The target is the DRBM domain-containing protein from Pseudomonas, possibly one domain of a longer chain, and the binder is a nanobody; residues are numbered sequentially along each chain as shown.

Target sequence: MSLLLDRYYSHEIALEEGLTAYVHCDWINSEPGHVASEARIVVRQGDTENQIGRIKGPIQRDDANEQGTKIAEAWYAKQKGLTTE

Starting nanobody: EVQLVESGGGLVQPGGSLRLSCAASGRTSSTRLMAWFRQAPGQEREFVAGIGLGGVIKLYADSVRGRFTNSRDNSKNTLYLQMNSLRAEDTAVYYCAAFGSLGALDKLRPDEAKYWGQGTLVTVSS

Every structure and every binding effect described here was computed, and nothing was measured in a laboratory.

The first round took the starting design as the current lead and tested S101H. S101 sits in the binder's CDR3 loop, where its small hydroxyl side chain only grazed the target's A14, L15 and E16, residues of an edge strand. With S101H, the binder likely ranked alongside the current lead, so the serine stayed. In the model, H101 rested more firmly against the target's A14 and E16. The larger ring did find more surface to touch, but that added contact was apparently too modest to shift the predicted binding.

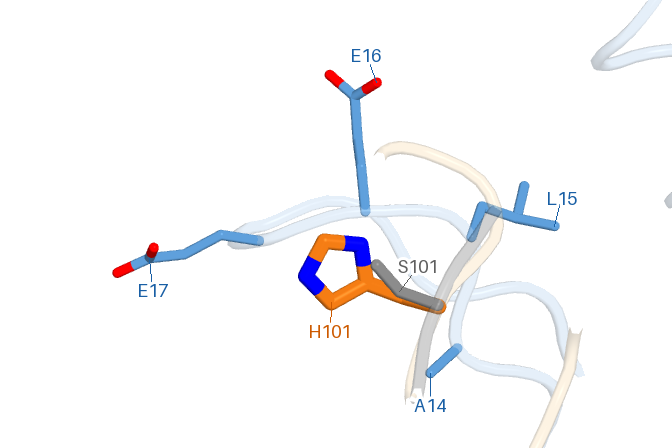
Close-up of S101H, with the old side chain in gray, the new one in orange and the target's A14, L15, E16 and E17 in blue. Dashes in these pictures mark polar contacts in a single prediction; the text goes by what most predictions agree on, which may be fewer bonds.

Next came F99W, also in CDR3. The binder's F99 had no lasting contact with the target, so this replacement exchanged one aromatic side chain for a larger one away from the target's surface. Put simply, F99W was predicted to make this binder stick to the target more tightly, and it was carried forward as the new current lead. W99 still made no lasting contact of its own. The one recorded change was nearby, where the binder's S101 now settled against the target's A14. The bulkier ring may have helped CDR3 hold its shape, but the contacts do not show this directly.

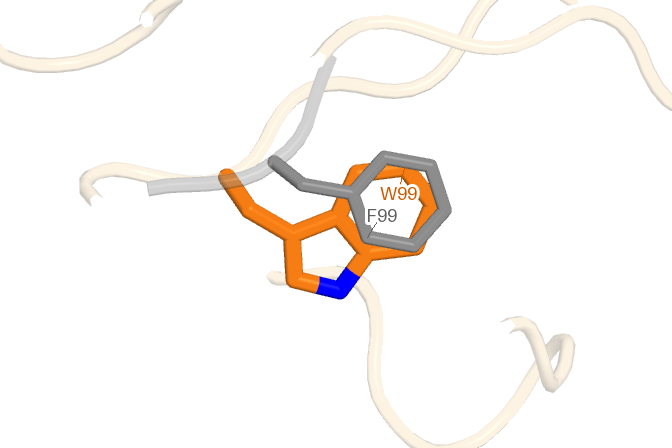
Close-up of F99W, where no target residue is close enough to be drawn.

The following round tested R32Y in CDR1. In the current lead, the side chain of the binder's R32 hydrogen-bonded to the backbone of the target's E12 and lay against I13 and A14. In the R32Y variant, recognition of the target was predicted to be equal to that of the current lead, and R32 was kept. Y32 made no lasting contact with the target. Elsewhere, the binder's L53 lost its contact with the target's T69, while the binder's D106 was no longer close to the target's E16, which carries the same negative charge. Relief from that repulsion may have offset some of the lost contact. The arginine's interactions, at any rate, looked dispensable in this prediction.

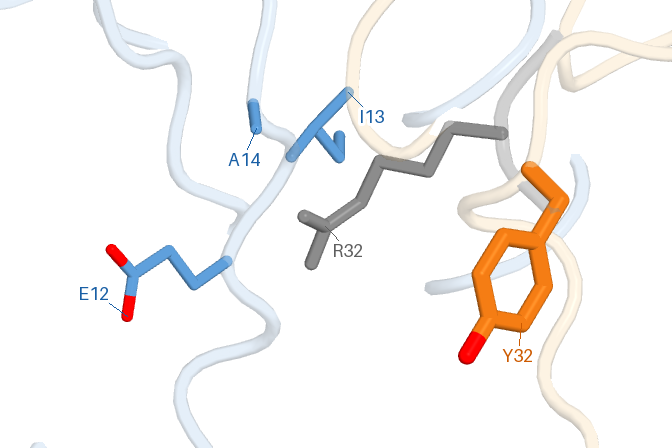
Close-up of R32Y beside the target's E12, I13 and A14.

Two replacements were then made together, G52K in CDR2 and S101M in CDR3. The binder's G52, which has no side chain, came only marginally near the target's E73, a helix residue. The binder's S101 rested on the target's A14. G52K with S101M in the binder, when compared with the current lead, was predicted to produce far looser binding, and neither replacement was kept. The modelling did not settle on a reliable placement for the variant, so there are no new contacts to interpret. A long lysine where there had been only a glycine may have crowded the interface, but the pair cannot be separated here, and methionine may have contributed too.

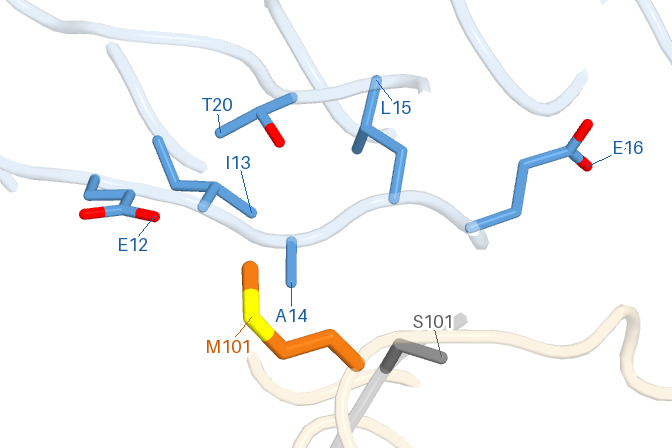
Close-up of S101M, with the variant laid onto the earlier design's pose near the target's E12, I13, A14, L15, E16 and T20.

L102I came next, in the middle of CDR3. The binder's L102 paired through its backbone with the target's A14 and L15, while its greasy side chain lay against L15, E73 and Y76, between strand and helix. With L102I, the binder likely ranked alongside the current lead, and the leucine remained. I102 kept the backbone pairing with the target's A14 but lost the one with L15. Its side chain touched I13, L15 and E73 and no longer reached Y76. The binder's D106 also moved away from the target's E16. Isoleucine is about as large and as greasy as leucine, which probably explains why the exchange was tolerated.

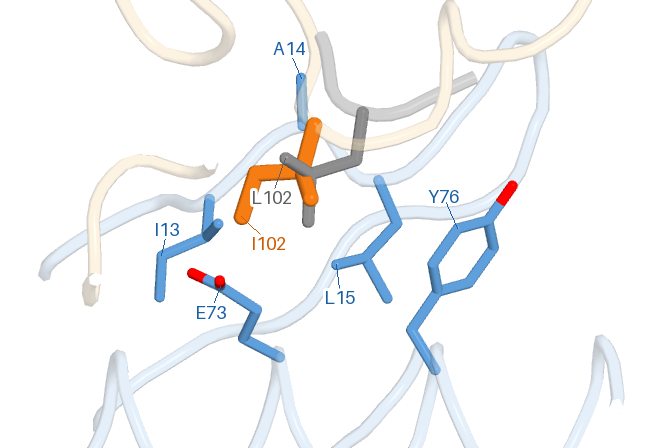
Close-up of L102I among the target's I13, A14, L15, E73 and Y76.

The same position was then given a charged side chain, L102E. The starting point was unchanged: the binder's L102 was paired by backbone with the target's A14 and L15 and nestled against L15, E73 and Y76. Put simply, L102E was predicted to make this binder stick to the target much less tightly, and it was dropped. No dependable placement emerged from the model. The likely problem is chemical: glutamate is negatively charged and water-loving, and it would replace a greasy side chain beside the target's L15 and its negatively charged E73.

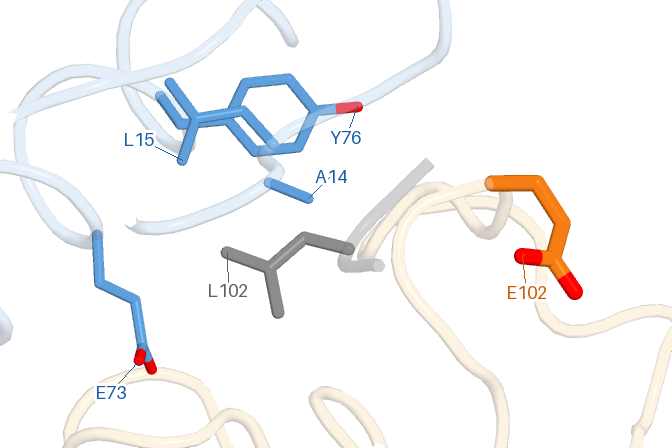
Close-up of L102E, with the variant laid onto the earlier design's pose near the target's A14, L15, E73 and Y76.

One residue along, G103F was tested. The binder's G103 contributed backbone hydrogen bonding with the target's L15 and had no side chain to place. In the G103F variant, recognition of the target was predicted to be far poorer than in the current lead, so the glycine stayed. Again the model gave no trustworthy arrangement. Phenylalanine adds a large ring at a point where the binder's backbone runs right beside the target's strand, and lack of room is the plainest explanation.

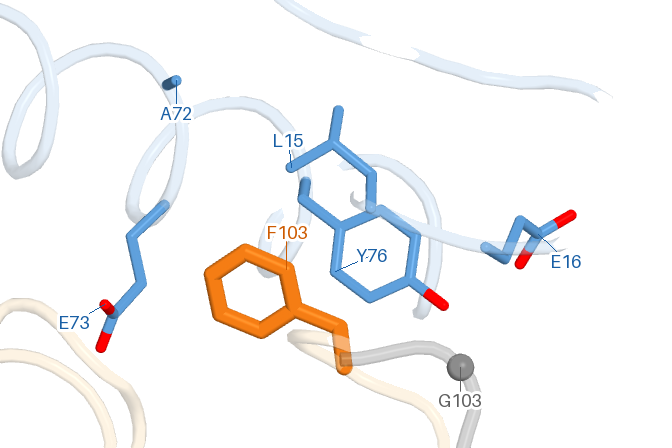
Close-up of G103F, with the variant laid onto the earlier design's pose near the target's L15, E16, A72, E73 and Y76.

Attention then moved to CDR2 with I57N. The backbone of the binder's I57 hydrogen-bonded to the target's E73, and its greasy side chain lay against E73 and A77 on the helix. I57N in the binder, when compared with the current lead, was predicted to produce far looser binding, and it was not carried forward. The variant had no reliably modelled pose. Asparagine is polar and less bulky than isoleucine, so it would be expected to give up the greasy contact with the target's A77.

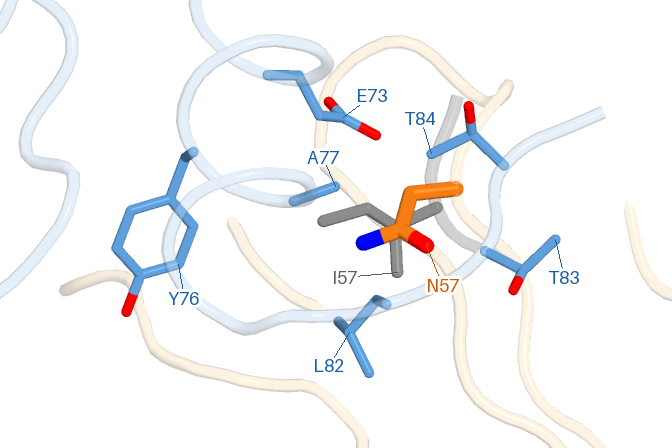
Close-up of I57N, with the variant laid onto the earlier design's pose near the target's E73, Y76, A77, L82, T83 and T84.

The next round combined R32Q in CDR1 with S101R in CDR3. The binder's R32 still used its side chain to hydrogen-bond with the backbone of the target's E12 and touched I13 and A14, while the binder's S101 rested on the target's A14. With R32Q and S101R, the binder likely ranked above the current lead, and both replacements were carried forward. Q32 kept only the contact with the target's I13. R101 reached further than the serine had, lying along the target's A14, E16 and E17 and hydrogen-bonding through its side chain to the backbone of E16. A positive charge beside two negative ones is a plausible source of the gain, but the two replacements were not tested separately, so the credit remains shared.

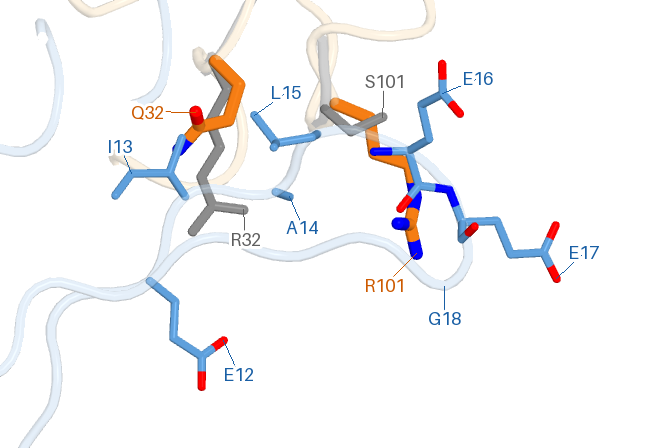
Close-up of S101R and R32Q near the target's E12, I13, A14, L15, E16, E17 and G18.

Another pair followed, I57S in CDR2 and G100N in CDR3. The binder's I57 was still bonded by its backbone to the target's E73 and set against E73 and A77. The binder's G100 came only fleetingly near the target's A14. Put simply, I57S with G100N was predicted to make this binder stick to the target much less tightly, and both were discarded. No pose could be relied on. Serine is small and polar, so the loss of isoleucine's greasy surface is a reasonable suspect, in keeping with the earlier I57N result. The part played by G100N remains unknown.

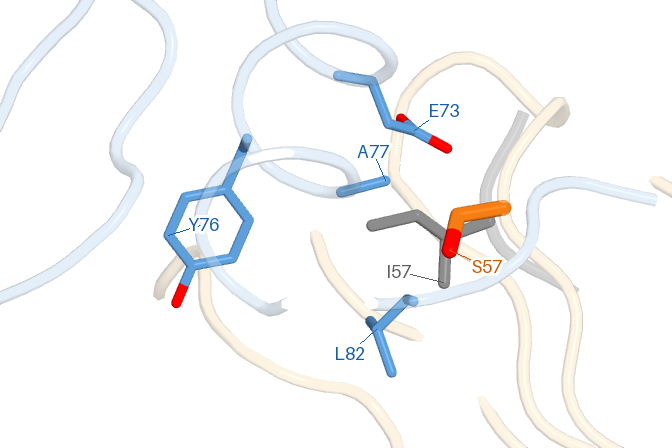
Close-up of I57S, with the variant laid onto the earlier design's pose near the target's E73, Y76, A77 and L82.

G54Y put an aromatic side chain into CDR2. The binder's G54 had backbone hydrogen bonds to the target's K70 and E73, both on the helix. In the G54Y variant, recognition of the target was predicted to be far poorer than in the current lead, and the glycine was retained. Y54 did make contacts, lying against the target's E66, T69 and K70 and keeping the backbone bond to E73, but the one to K70 was gone. Other binder residues lost ground: Q32 left the target's I13, L53 left T69, and I57 lost its backbone bond to E73. The bulky ring probably gained its own contacts by disturbing its neighbors' better ones.

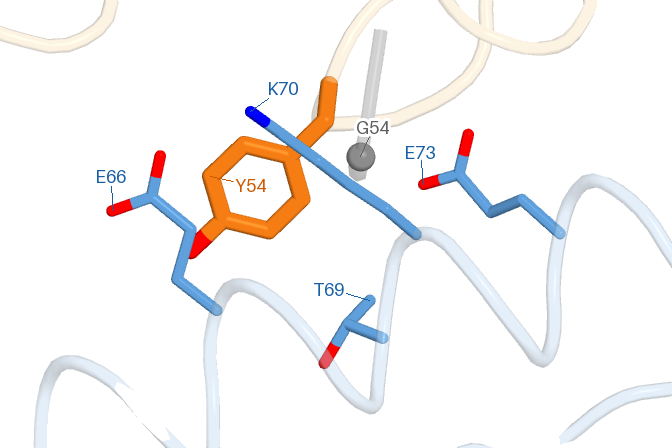
Close-up of G54Y beside the target's E66, T69, K70 and E73.

R101K then exchanged one positively charged side chain for another in CDR3. The binder's R101 lay along the target's A14, E16 and E17, with a side-chain hydrogen bond to the backbone of E16. R101K in the binder, when compared with the current lead, was predicted to produce equivalent binding, so the arginine stayed. K101 touched only the target's E16. Despite the smaller footprint, the positive charge near the target's acidic residues was preserved, which may be why the prediction hardly moved.

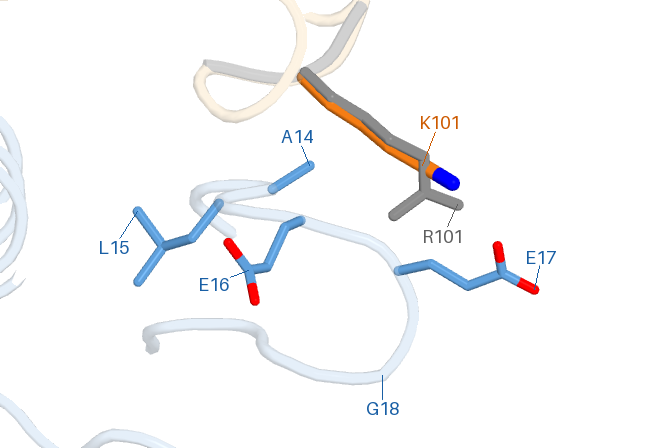
Close-up of R101K near the target's A14, L15, E16, E17 and G18.

Position 103 was revisited with G103L. As before, the binder's G103 paired through its backbone with the target's L15. With G103L, the binder likely ranked below the current lead, and the replacement was set aside. L103 kept that pairing and added a contact with the target's E16. In exchange, the binder's Q32 lost the target's I13 and L102 lost E73, though D106 also moved away from the like-charged E16. The extra bulk seems to have cost more than it brought, and a greasy side chain has little to gain from a charged glutamate.

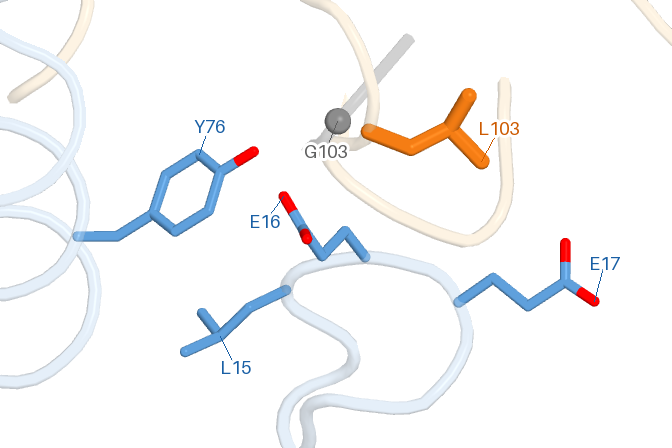
Close-up of G103L near the target's L15, E16, E17 and Y76.

A still larger side chain was tried at the same place, G103W. The binder's glycine was again held to the target's L15 through the backbone alone. Put simply, G103W was predicted to make this binder stick to the target less tightly, and G103 was kept. W103 preserved the backbone pairing and touched the target's E16, while the binder's Y60 picked up a contact with the target's E85. Against this, the binder's D106 lost its salt bridge with the target's K80, along with its unfavorable closeness to E16. The large ring probably shifted CDR3 enough to cost that charge pairing.

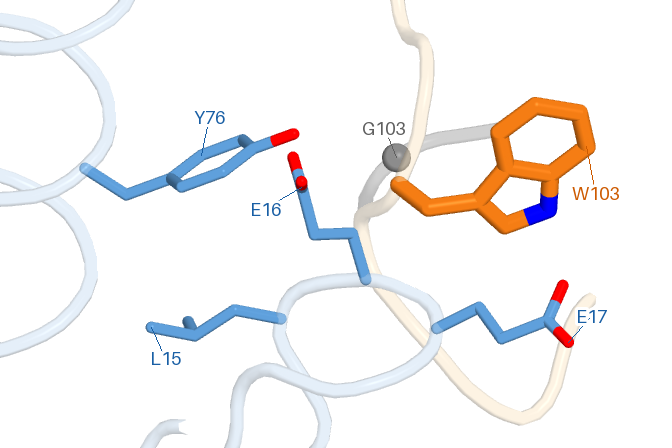
Close-up of G103W near the target's L15, E16, E17 and Y76.

L102V returned to the central CDR3 leucine. The binder's L102 was paired by backbone with the target's A14 and L15 and set against L15, E73 and Y76. In the L102V variant, recognition of the target was predicted to be poorer than in the current lead, and the leucine was kept. V102 held no lasting contact with the target. The binder's L105 also lost the target's L82, and D106 lost K80, although K58 gained a salt bridge with the target's E85. Valine is greasy but smaller than leucine or isoleucine, and may simply fill too little of this space.

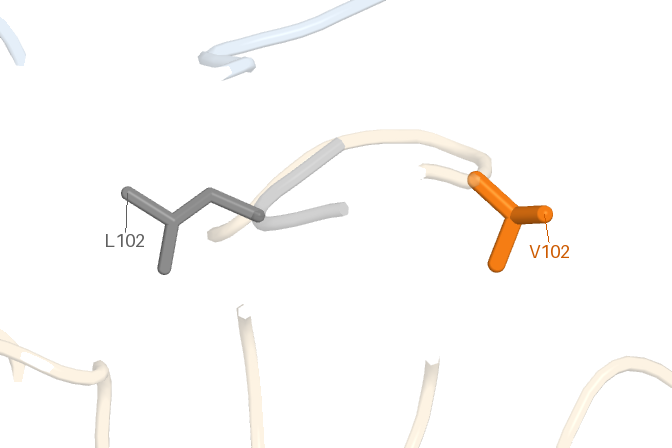
Close-up of L102V, with the old binder laid onto the new pose and no target residue close enough to be drawn.

L53I was a subtle change in CDR2, altering the shape of a side chain but not its size or greasy character. The binder's L53 lay against the target's T69 and hydrogen-bonded through its backbone to E73. L53I in the binder, when compared with the current lead, was predicted to produce tighter binding, and it was carried forward. I53 made the same contacts as the leucine. The difference appeared in CDR1, where the side chain of the binder's Q32 now hydrogen-bonded to the backbone of the target's A14 and rested on that residue instead of I13. Those contacts may account for the gain, but how the change at position 53 led to them is not clear.

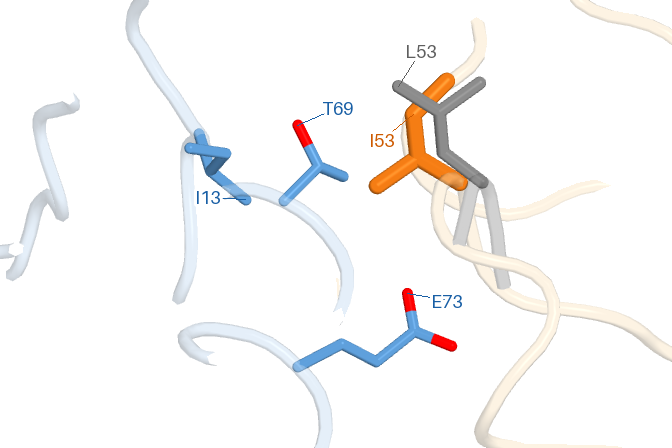
Close-up of L53I beside the target's I13, T69 and E73.

G52E tested the binder's G52 on its own. This CDR2 glycine was only slightly in contact with the target's E73. With G52E, the binder likely ranked far below the current lead, and the replacement was rejected. No dependable pose was found. Glutamate would bring a negative charge toward the negative E73, but the oppositely charged G52K had also fared badly, though alongside S101M. Crowding by any long side chain therefore fits both rounds better than charge alone.

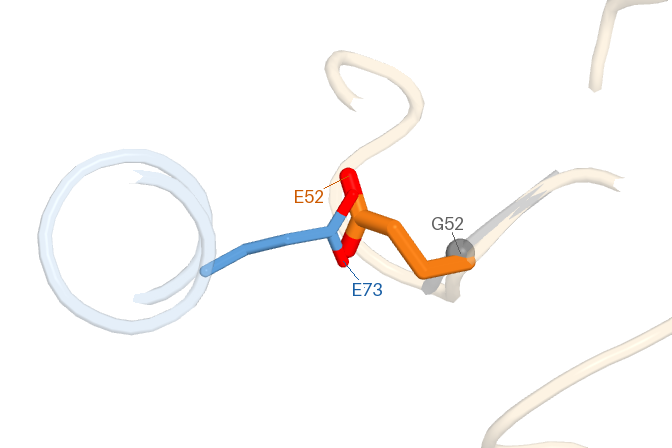
Close-up of G52E, with the variant laid onto the earlier design's pose near the target's E73.

G54N placed a smaller, polar side chain where tyrosine had been tried. The binder's G54 still had its backbone hydrogen bonds to the target's K70 and E73. Put simply, G54N was predicted to make this binder stick to the target much less tightly, so the glycine stayed. The model offered no reliable arrangement. As even a modest side chain was poorly tolerated, the likeliest reading is that the backbone needs to sit close to the helix here.

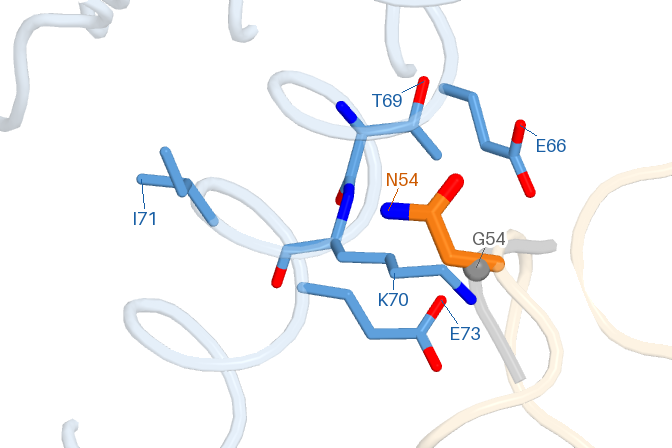
Close-up of G54N, with the variant laid onto the earlier design's pose near the target's E66, T69, K70, I71 and E73.

The best design overall carried four replacements, F99W, R32Q, S101R and L53I. It was predicted to bind far better than the starting nanobody, with moderate confidence in its modelled interface.

Final nanobody: EVQLVESGGGLVQPGGSLRLSCAASGRTSSTQLMAWFRQAPGQEREFVAGIGIGGVIKLYADSVRGRFTNSRDNSKNTLYLQMNSLRAEDTAVYYCAAWGRLGALDKLRPDEAKYWGQGTLVTVSS

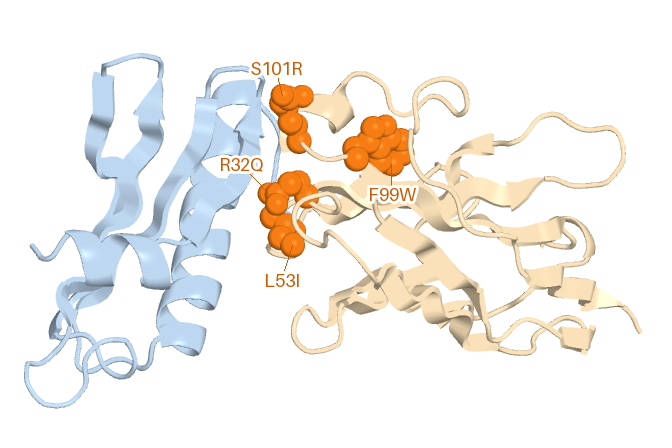
The whole final complex, with the target in pale blue, the binder in pale orange and the side chains that differ from the start shown as orange spheres.

Overall, the predictions favor a binder that lays CDR2 along the target's helix, around T69, K70, E73 and A77, and runs CDR3 beside the strand from A14 to E16.

In CDR2, positions 52 and 54 are best left as glycine. Both replacements at 54 were predicted to be far worse, as was glutamate at 52. Position 57 wants a greasy side chain such as isoleucine; asparagine failed alone and serine failed in a pair. At 53, isoleucine was preferred over leucine.

In CDR3, position 102 calls for a greasy side chain of leucine or isoleucine size, as valine fell short and glutamate did much worse. Position 103 should stay glycine, since phenylalanine, leucine and tryptophan all weakened the predicted binding. At 101, a positive charge suits the target's E16 and E17, with arginine and lysine about equal, though arginine's benefit over serine was seen only together with R32Q. Tryptophan at 99 helped without touching the target.

Position 32 in CDR1 is more forgiving, and glutamine serves well in the final model. The main things to avoid are side chains added at the close-fitting glycines, polar replacements for the buried greasy residues, and extra negative charge near the target's E73.